# Substitutions in a minibinder against a phytocyanin domain-containing protein

The target is a phytocyanin domain-containing protein from Aspergillaceae.

Target sequence: MRIAKCLLVPLAGLVAASNTTEVDVGEDGLTYSPDTLHLSAGDKVEFHFYPGNHSVVQAAFDSPCHPKNDTSIFSGFIATTSNENESSTVFTVTINDTDPIWFYCGQTGHCQAGMVGVINPP

Starting binder sequence: MLELFRVGKPSLKFDNKEDLIKYLKENKGKSYLLVEYDEDGDYKYPALSGFTDDEDIEDIEKKLQ

Backbone model:
């Protein structure tokens, strides 16, 4: 449910609504859905994990399928069984600026198969 | 040099494989990514990934030989 911004909501300093966008990880094969996002500083991304063994890793800009030096954007490997529709684990990233963030799945072979995405492509 | 990426923590850097293996054996059951750099700062091989269990640690020891 979207949070509506309303002039009738009363209190001073009250509405610093950030948008939260959901990304489905591995729902329809080795992919992120959506795999391309356009977000503002303060926005959040929630990664929701579907059956398989998947992850979210920030990539080095010019080294595909490698983690960015010193990155803290790493969800771990989230194994979701076919008995679950979706893992109870959600990985959340807060966007601090509009610089591009390249991300991929670090599970062996997934990035090479195209399991990649980008926040704020140049 | 070896850089070990961890969930929710800064990466760790190791100057030698023995310290890395000791860390992994003391910290089993964790997701990881492992990068090894050559003297020029280039990647020696594609990043390794997995969970720190005995089988993965053994495979890492063989790779680092």
């Amino acid at each position: 449910m979207r949070i509506a911004k309303c002039l009738l909501v009363p209190l001073a300093g009250l509405v610093a609504a950030s948008n939260t966008t959901e990304v489905d990880v591995g729902e329809d094969g080795l992919t992120y859905s959506p795999d391309t996002l356009h977000l503002s500083a303060g926005d959040k991304v929630e990664f929701h994990f579907y059956p398989g063994n998947h992850s979210v890793v920030q990539a080095a800009f010019d080294s595909p399928c490698h983690p960015k030096n010193d990155t803290s954007i790493f969800s771990g490997f989230i194994a979701t069984t076919s008995n679950e529709n979706e893992s109870s684990t959600v990985f959340t990233v807060t966007i601090n600026d509009t610089d591009p963030i390249w991300f991929y799945c670090g599970q062996t072979g997934h990035c090479q198969a195209g399991m990649v995405g980008v926040i704020n492509p140049p | 040099m070896l850089e070990l990426f961890r969930v929710g923590k800064p990466s760790l850097k190791f100057d030698n494989k023995e310290d890395l293996i000791k860390y992994l054996k003391e910290n089993k059951g964790k997701s990881y990514l492992l990068v090894e750099y050559d003297e020029d700062g280039d990647y020696k091989y594609p990043a390794l990934s997995g969970f720190t269990d005995d089988e993965d640690i053994e495979d890492i020891e063989k790779k680092l030989q």

All structures and binding effects described here are computed, not measured in a laboratory.

## 1. Glu3→Arg and Val7→Ala

In the starting design, our first baseline, binder Glu3 hydrogen-bonds to the backbone of target Asp70, close to its like charge, while Val7 rests on target Phe74 and Ser75. With both substitutions, the complex is predicted to form about as readily, so neither is kept.

Arg3 and Ala7 only graze the target. The charge repulsion goes, but so does binder Lys13's salt bridge to Asp70, and gains and losses may cancel.

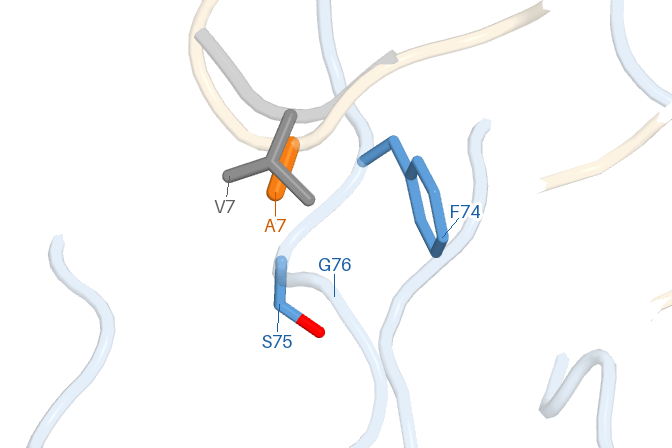
Val7→Ala beside target Phe74, Ser75 and Gly76, with the old side chain gray, the new one orange and target residues blue. Only one of the repeated predictions is pictured each time, with dashes for its possible hydrogen bonds; the discussion ignores those that don't recur across predictions.

## 2. Phe5→Trp

Phe5, on the binder's first strand, lies against target Pro67, Lys68, Asn69 and Thr71. The tryptophan variant behaves in the model much like the baseline, which stays.

The larger ring covers target His66, Pro67, Asn69 and Asp70, apparently trading one set of contacts for a comparable one.

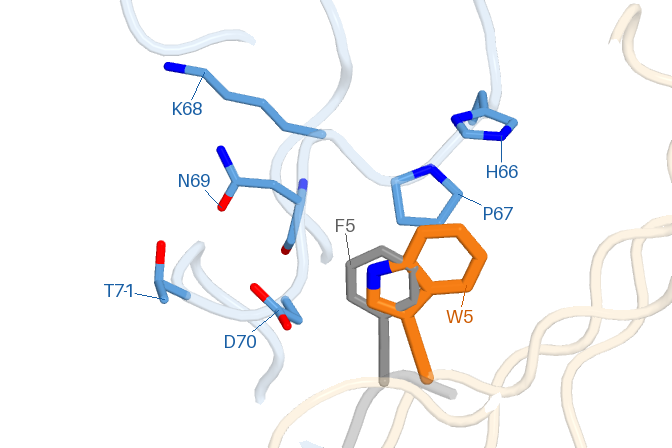
Phe5→Trp against the target loop from His66 to Thr71.

## 3. Ser31→Gly and Gly50→Phe

Binder Ser31, on the third strand, touches target Phe74 and Gly76 and hydrogen-bonds to the backbone of Phe77, a residue that binder Gly50 just brushes. This variant shows poorer predicted binding and is dropped.

The binder can no longer be placed reliably, so there are no new contacts to interpret, and either substitution could be responsible.

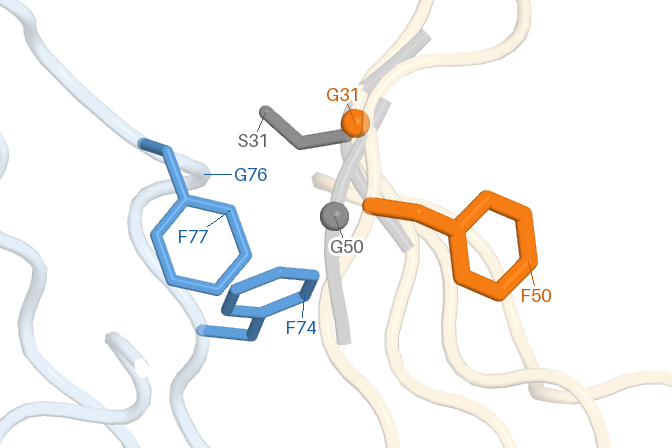
Ser31→Gly and Gly50→Phe with target Phe74, Gly76 and Phe77.

## 4. Ser49→Gly

Ser49, on the binder's fourth strand, leans on target Phe77 and hydrogen-bonds to the Gly106 backbone. The glycine variant is predicted to bind far more tightly and becomes the baseline.

Gly49 uses its own backbone to bond to target Thr108. Elsewhere, binder Leu33 reaches target Gly106, and the Ser11 backbone bonds to target Asp70. Removing the side chain probably lets the strand settle closer against the target's Gly106–Thr108 loop.

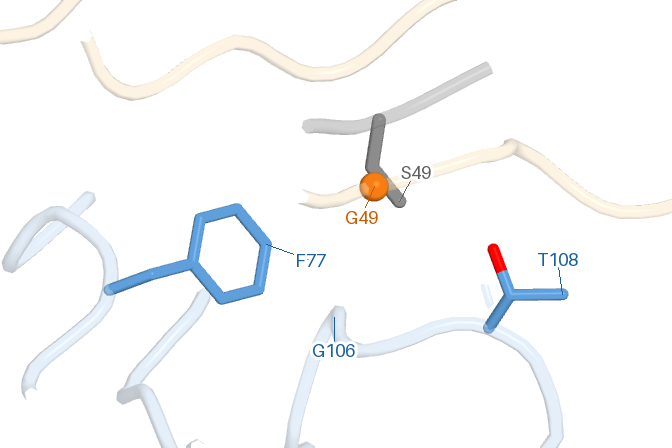
Ser49→Gly beside target Phe77, Gly106 and Thr108.

## 5. Arg6→Asp and Pro46→Gly

Both positions lie in binder loops, Arg6 hardly reaching target Phe74 and Pro46 resting on target Gln112. The pair is expected to weaken binding greatly and is discarded.

Asp6 stays peripheral, Gly46 keeps little contact with Gln112, and binder Tyr45 and Ala47 lose their backbone hydrogen bonds to target His66. Glycine may loosen a loop that proline held in shape, though the charge reversal could also contribute.

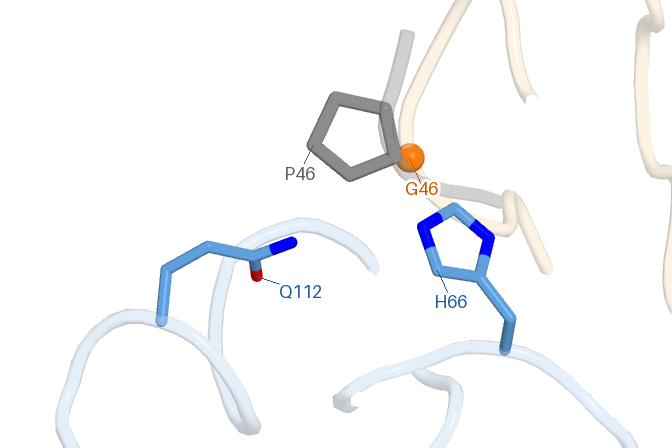
Pro46→Gly with target His66 and Gln112.

## 6. Val7→Ala and Ser31→Gly

Here the substitutions fall on binder Val7, which touches target Phe74, and Ser31, which meets target Gly76 and bonds to the Phe77 backbone. The resulting binder is modelled as about as tight as the baseline, which stands.

Ala7 still reaches Phe74, while Gly31 gives up the hydrogen bond. The serine hydroxyl therefore looks dispensable, which casts suspicion on Phe50 in variant 3, although the backgrounds differ.

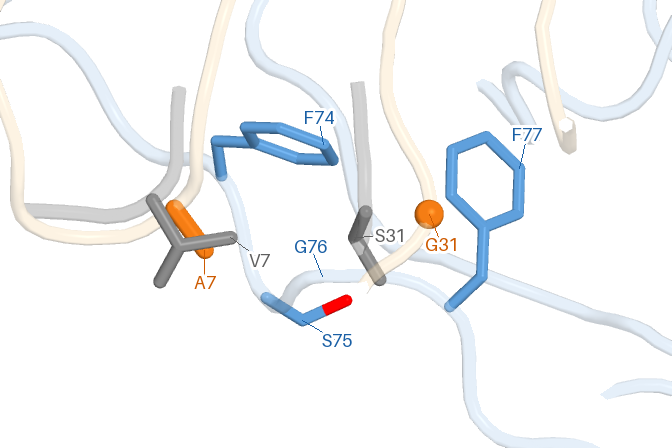
Val7→Ala and Ser31→Gly along target Phe74 to Phe77.

## 7. Val35→Tyr

Val35, on the binder's third strand, sits against target His66 and Pro67. With tyrosine there, the complex is predicted to form about as readily, and valine is retained.

Tyr35 keeps that packing and adds hydrogen bonds to target Tyr104 and the Cys65 backbone. Losses nearby may offset these: binder Leu33 leaves Pro67, and binder Tyr45 loses its bond to His66.

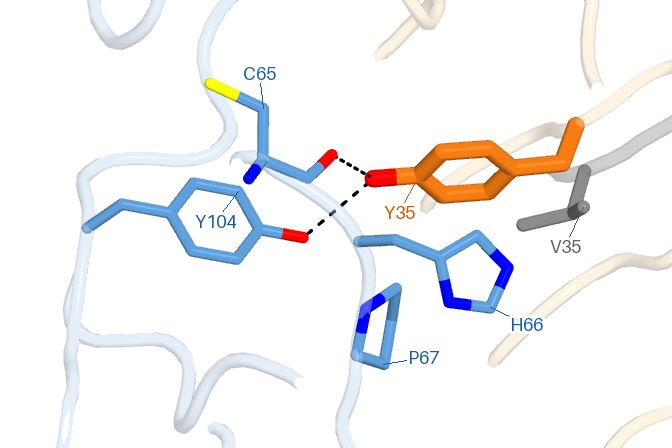
Val35→Tyr among target Cys65, His66, Pro67 and Tyr104.

## 8. Gly49→Ser and Lys63→Tyr

Binder Gly49 bonds through its backbone to target Thr108, while Lys63, on the binder's second helix, makes no lasting contact. This variant behaves computationally as a severely compromised binder and is set aside.

Ser49 returns to target Phe77 and loses the Thr108 bond. Since Tyr63 also stays off the interface, the likelier cause is the reversal of variant 4.

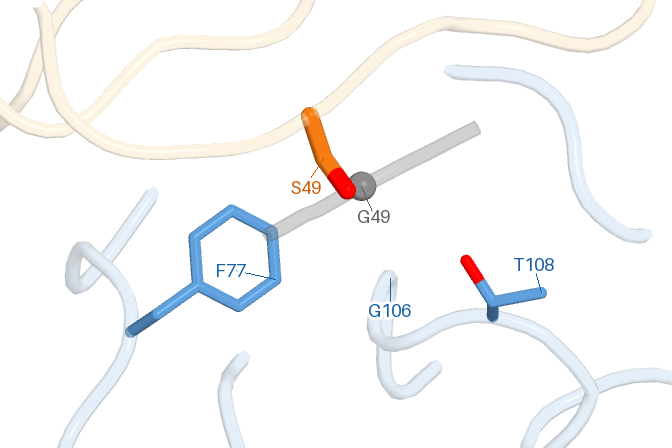
Gly49→Ser beside target Phe77, Gly106 and Thr108.

## 9. Ser31→Thr

Binder Ser31 contacts target Gly76 and bonds to the Phe77 backbone. The threonine variant shows poorer predicted binding, so serine stays.

Thr31 keeps the bond and adds packing against Phe77, yet binder Ser11, Tyr45 and Ala47 all lose backbone hydrogen bonds to the target. Making room for the extra methyl group may disturb the fit farther away.

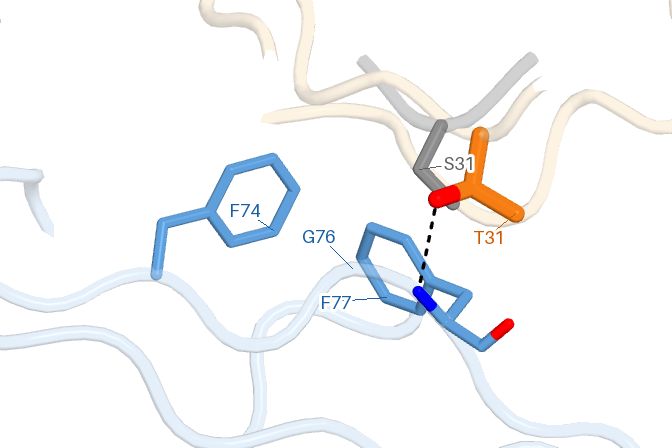
Ser31→Thr with target Phe74, Gly76 and Phe77.

## 10. Tyr43→Pro and Gly49→Ser

Binder Tyr43, in a loop, covers target Ser63 and His66, and Gly49 holds its bond to target Thr108. By prediction, this variant should bind less tightly than the baseline, and it is not kept.

Pro43 retains only His66, while Ser49 exchanges Thr108 for target Phe77 and Gly106. Serine is again a plausible culprit, though the lost tyrosine may matter too.

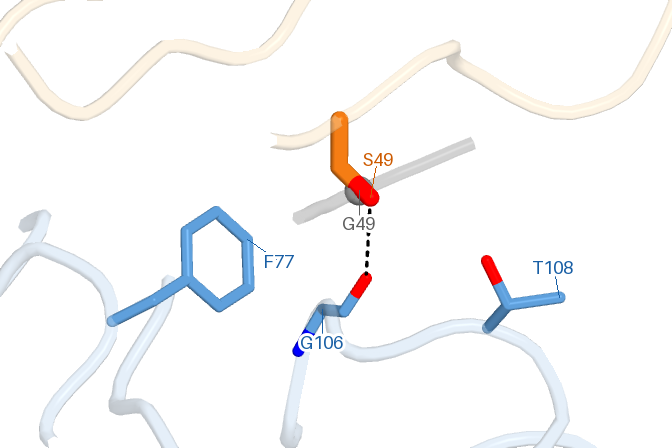
Gly49→Ser facing target Phe77, Gly106 and Thr108.

## 11. Tyr32→Met and Phe51→Met

Binder Tyr32 skims target Phe74 and Phe77, and Phe51, on the fourth strand, has no persistent contact in this baseline. Together the substitutions are expected to improve binding, and both are carried forward.

Met32 remains marginal, whereas Met51 settles onto Phe77. A flexible chain may reach that ring more easily, but neither substitution is tested alone here.

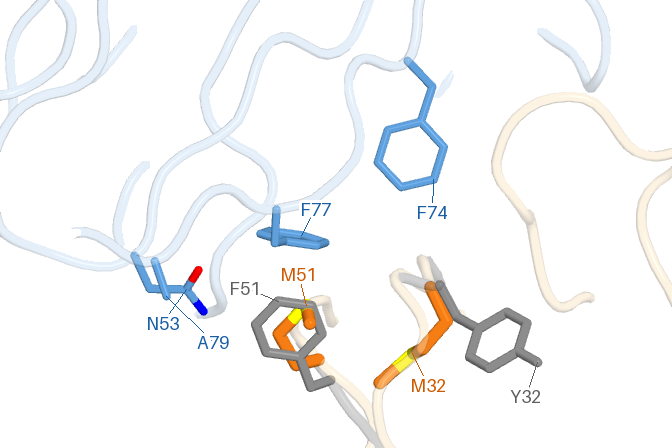
Phe51→Met and Tyr32→Met with target Asn53, Phe74, Phe77 and Ala79.

## 12. Pro46→Asp and Met51→Gln

This variant replaces binder Pro46, which lies against target Gln112, and Met51, which lies against target Phe77. The resulting binder is predicted to be tighter and becomes the baseline.

Both new residues keep the packing and add a hydrogen bond, Asp46 to Gln112 and Gln51 to target Asn53. Asp46 also reaches target Cys65. Pairing polar groups with the target's amides probably helps, though the credit cannot be divided.

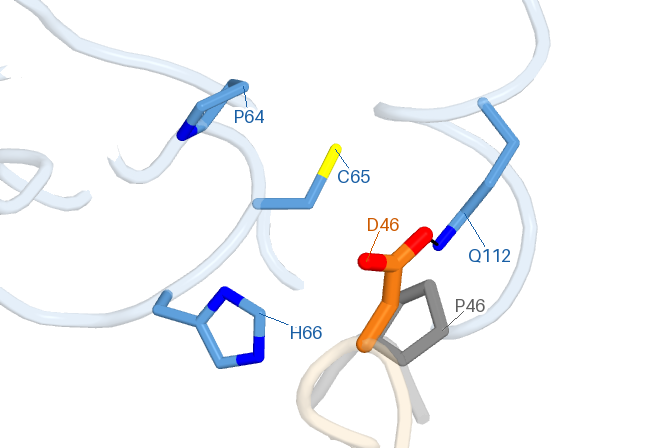
Pro46→Asp among target Pro64, Cys65, His66 and Gln112.

## 13. Ser31→Leu and Gln51→Asn

Binder Ser31 fits against target Gly76 and Phe77, bonding to the latter's backbone, while Gln51 spans target Asn53 and Phe77. With both replaced, the complex is predicted to form far less readily, and the baseline holds.

Leu31 keeps only the Phe77 packing, and Asn51 merely brushes target Asn53 and Gln107. Leucine is probably too bulky, and asparagine may be a methylene too short.

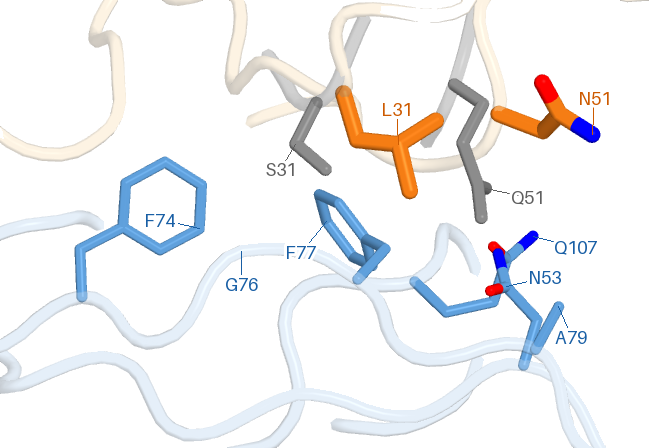
Ser31→Leu and Gln51→Asn near target Asn53, Gly76, Phe77 and Gln107.

## 14. Ser31→Asp

Binder Ser31 again starts against target Gly76 and Phe77. The aspartate variant behaves in the model as a compromised binder and is rejected.

Asp31 preserves serine's contacts, hydrogen bond included, but binder Leu33 loses target Gly106, and Gln51 switches its bond from target Asn53 to the Phe77 backbone. As with threonine and leucine, size seems the problem, perhaps compounded by partly burying a charge.

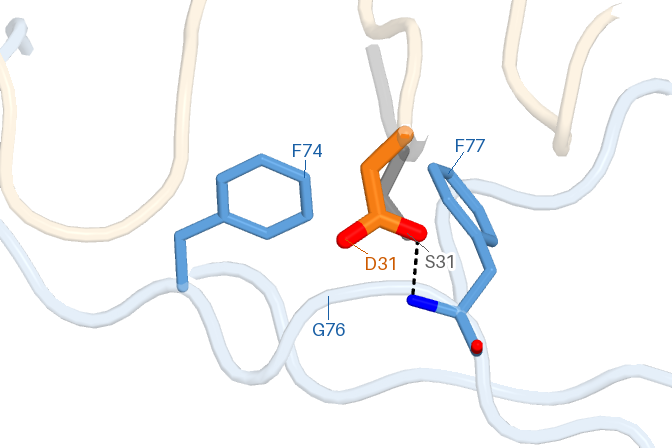
Ser31→Asp with target Phe74, Gly76 and Phe77.

## 15. Ala47→Trp and Gly49→Gln

Binder Ala47 touches target His66 and pairs backbone to backbone with Cys65, as binder Gly49 does with target Gly106 and Thr108. This variant is predicted to bind far less tightly than the baseline and is abandoned.

The binder shifts on the target, leaving Trp47 without a stable contact and Gln49 with only glancing ones. Added bulk at either position could hold the backbones too far apart to bond.

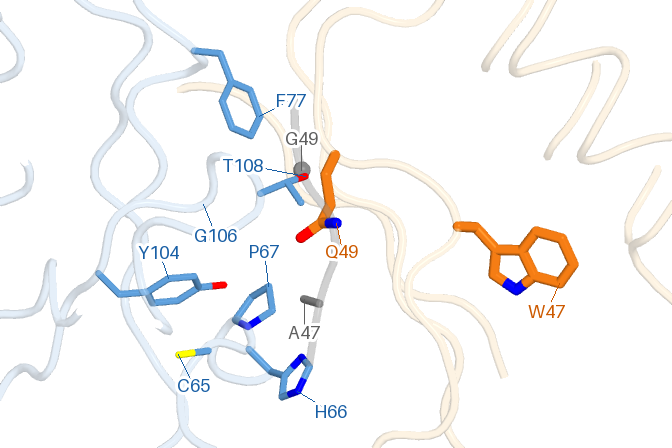
Gly49→Gln and Ala47→Trp near target Cys65, His66, Phe77, Gly106 and Thr108.

## 16. Met32→Tyr

Binder Met32, on the third strand, only grazes target Phe74 and Phe77. Restoring the original tyrosine is expected to improve binding, and the substitution is kept.

Tyr32 touches the same residues just as lightly, so the contacts do not explain the gain. The result does suggest that variant 11 owed its advantage to position 51.

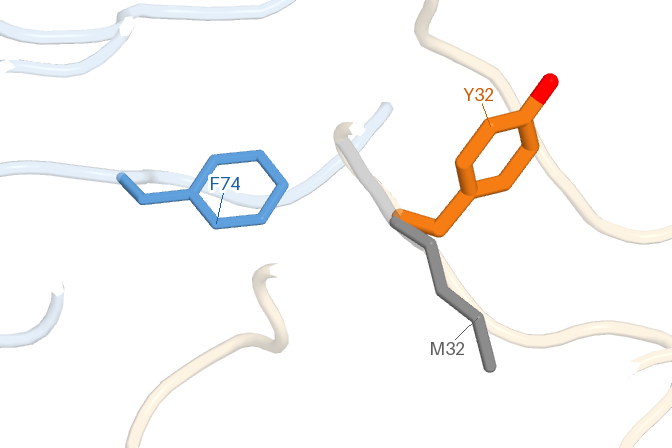
Met32→Tyr beside target Phe74.

## What the target wants from a binder

The best design is variant 16, which differs from the start by Pro46→Asp, Ser49→Gly and Phe51→Gln. It is predicted to bind far better than the start, through a confidently modelled interface.

Final binder sequence: MLELFRVGKPSLKFDNKEDLIKYLKENKGKSYLLVEYDEDGDYKYDALGGQTDDEDIEDIEKKLQ

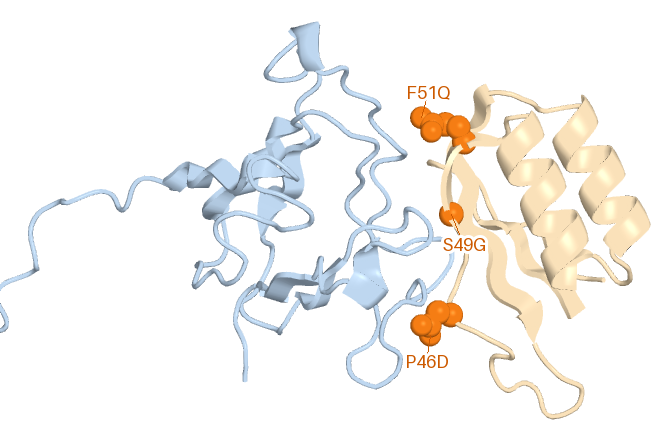
The final complex, with the target pale blue, the binder pale orange and side chains that differ from the start as orange spheres.

The site is mostly loops, and the predictions favor a binder that comes close enough to bond to their backbone. Glycine at binder position 49, against target Gly106 and Thr108, is the clearest preference. Small residues also appear to suit position 47, against target Cys65, and position 31, where serine serves and glycine seems tolerated.

Binder Phe5, Val7, Leu33, Val35 and Tyr43 supply hydrophobic packing around target His66, Pro67 and Phe74, with no predicted benefit from enlarging positions 5 or 35. The models also favor polar side chains that both pack and hydrogen-bond, Asp46 with target Gln112 and Gln51 with target Asn53 and Phe77, and they prefer tyrosine to methionine at position 32.

The predictions argue against a side chain at binder position 49 and against residues larger than serine at 31. Less certainly, because each came with another substitution, they also disfavor glycine at 46, bulky aromatics at 47 or 50, and a shorter amide at 51.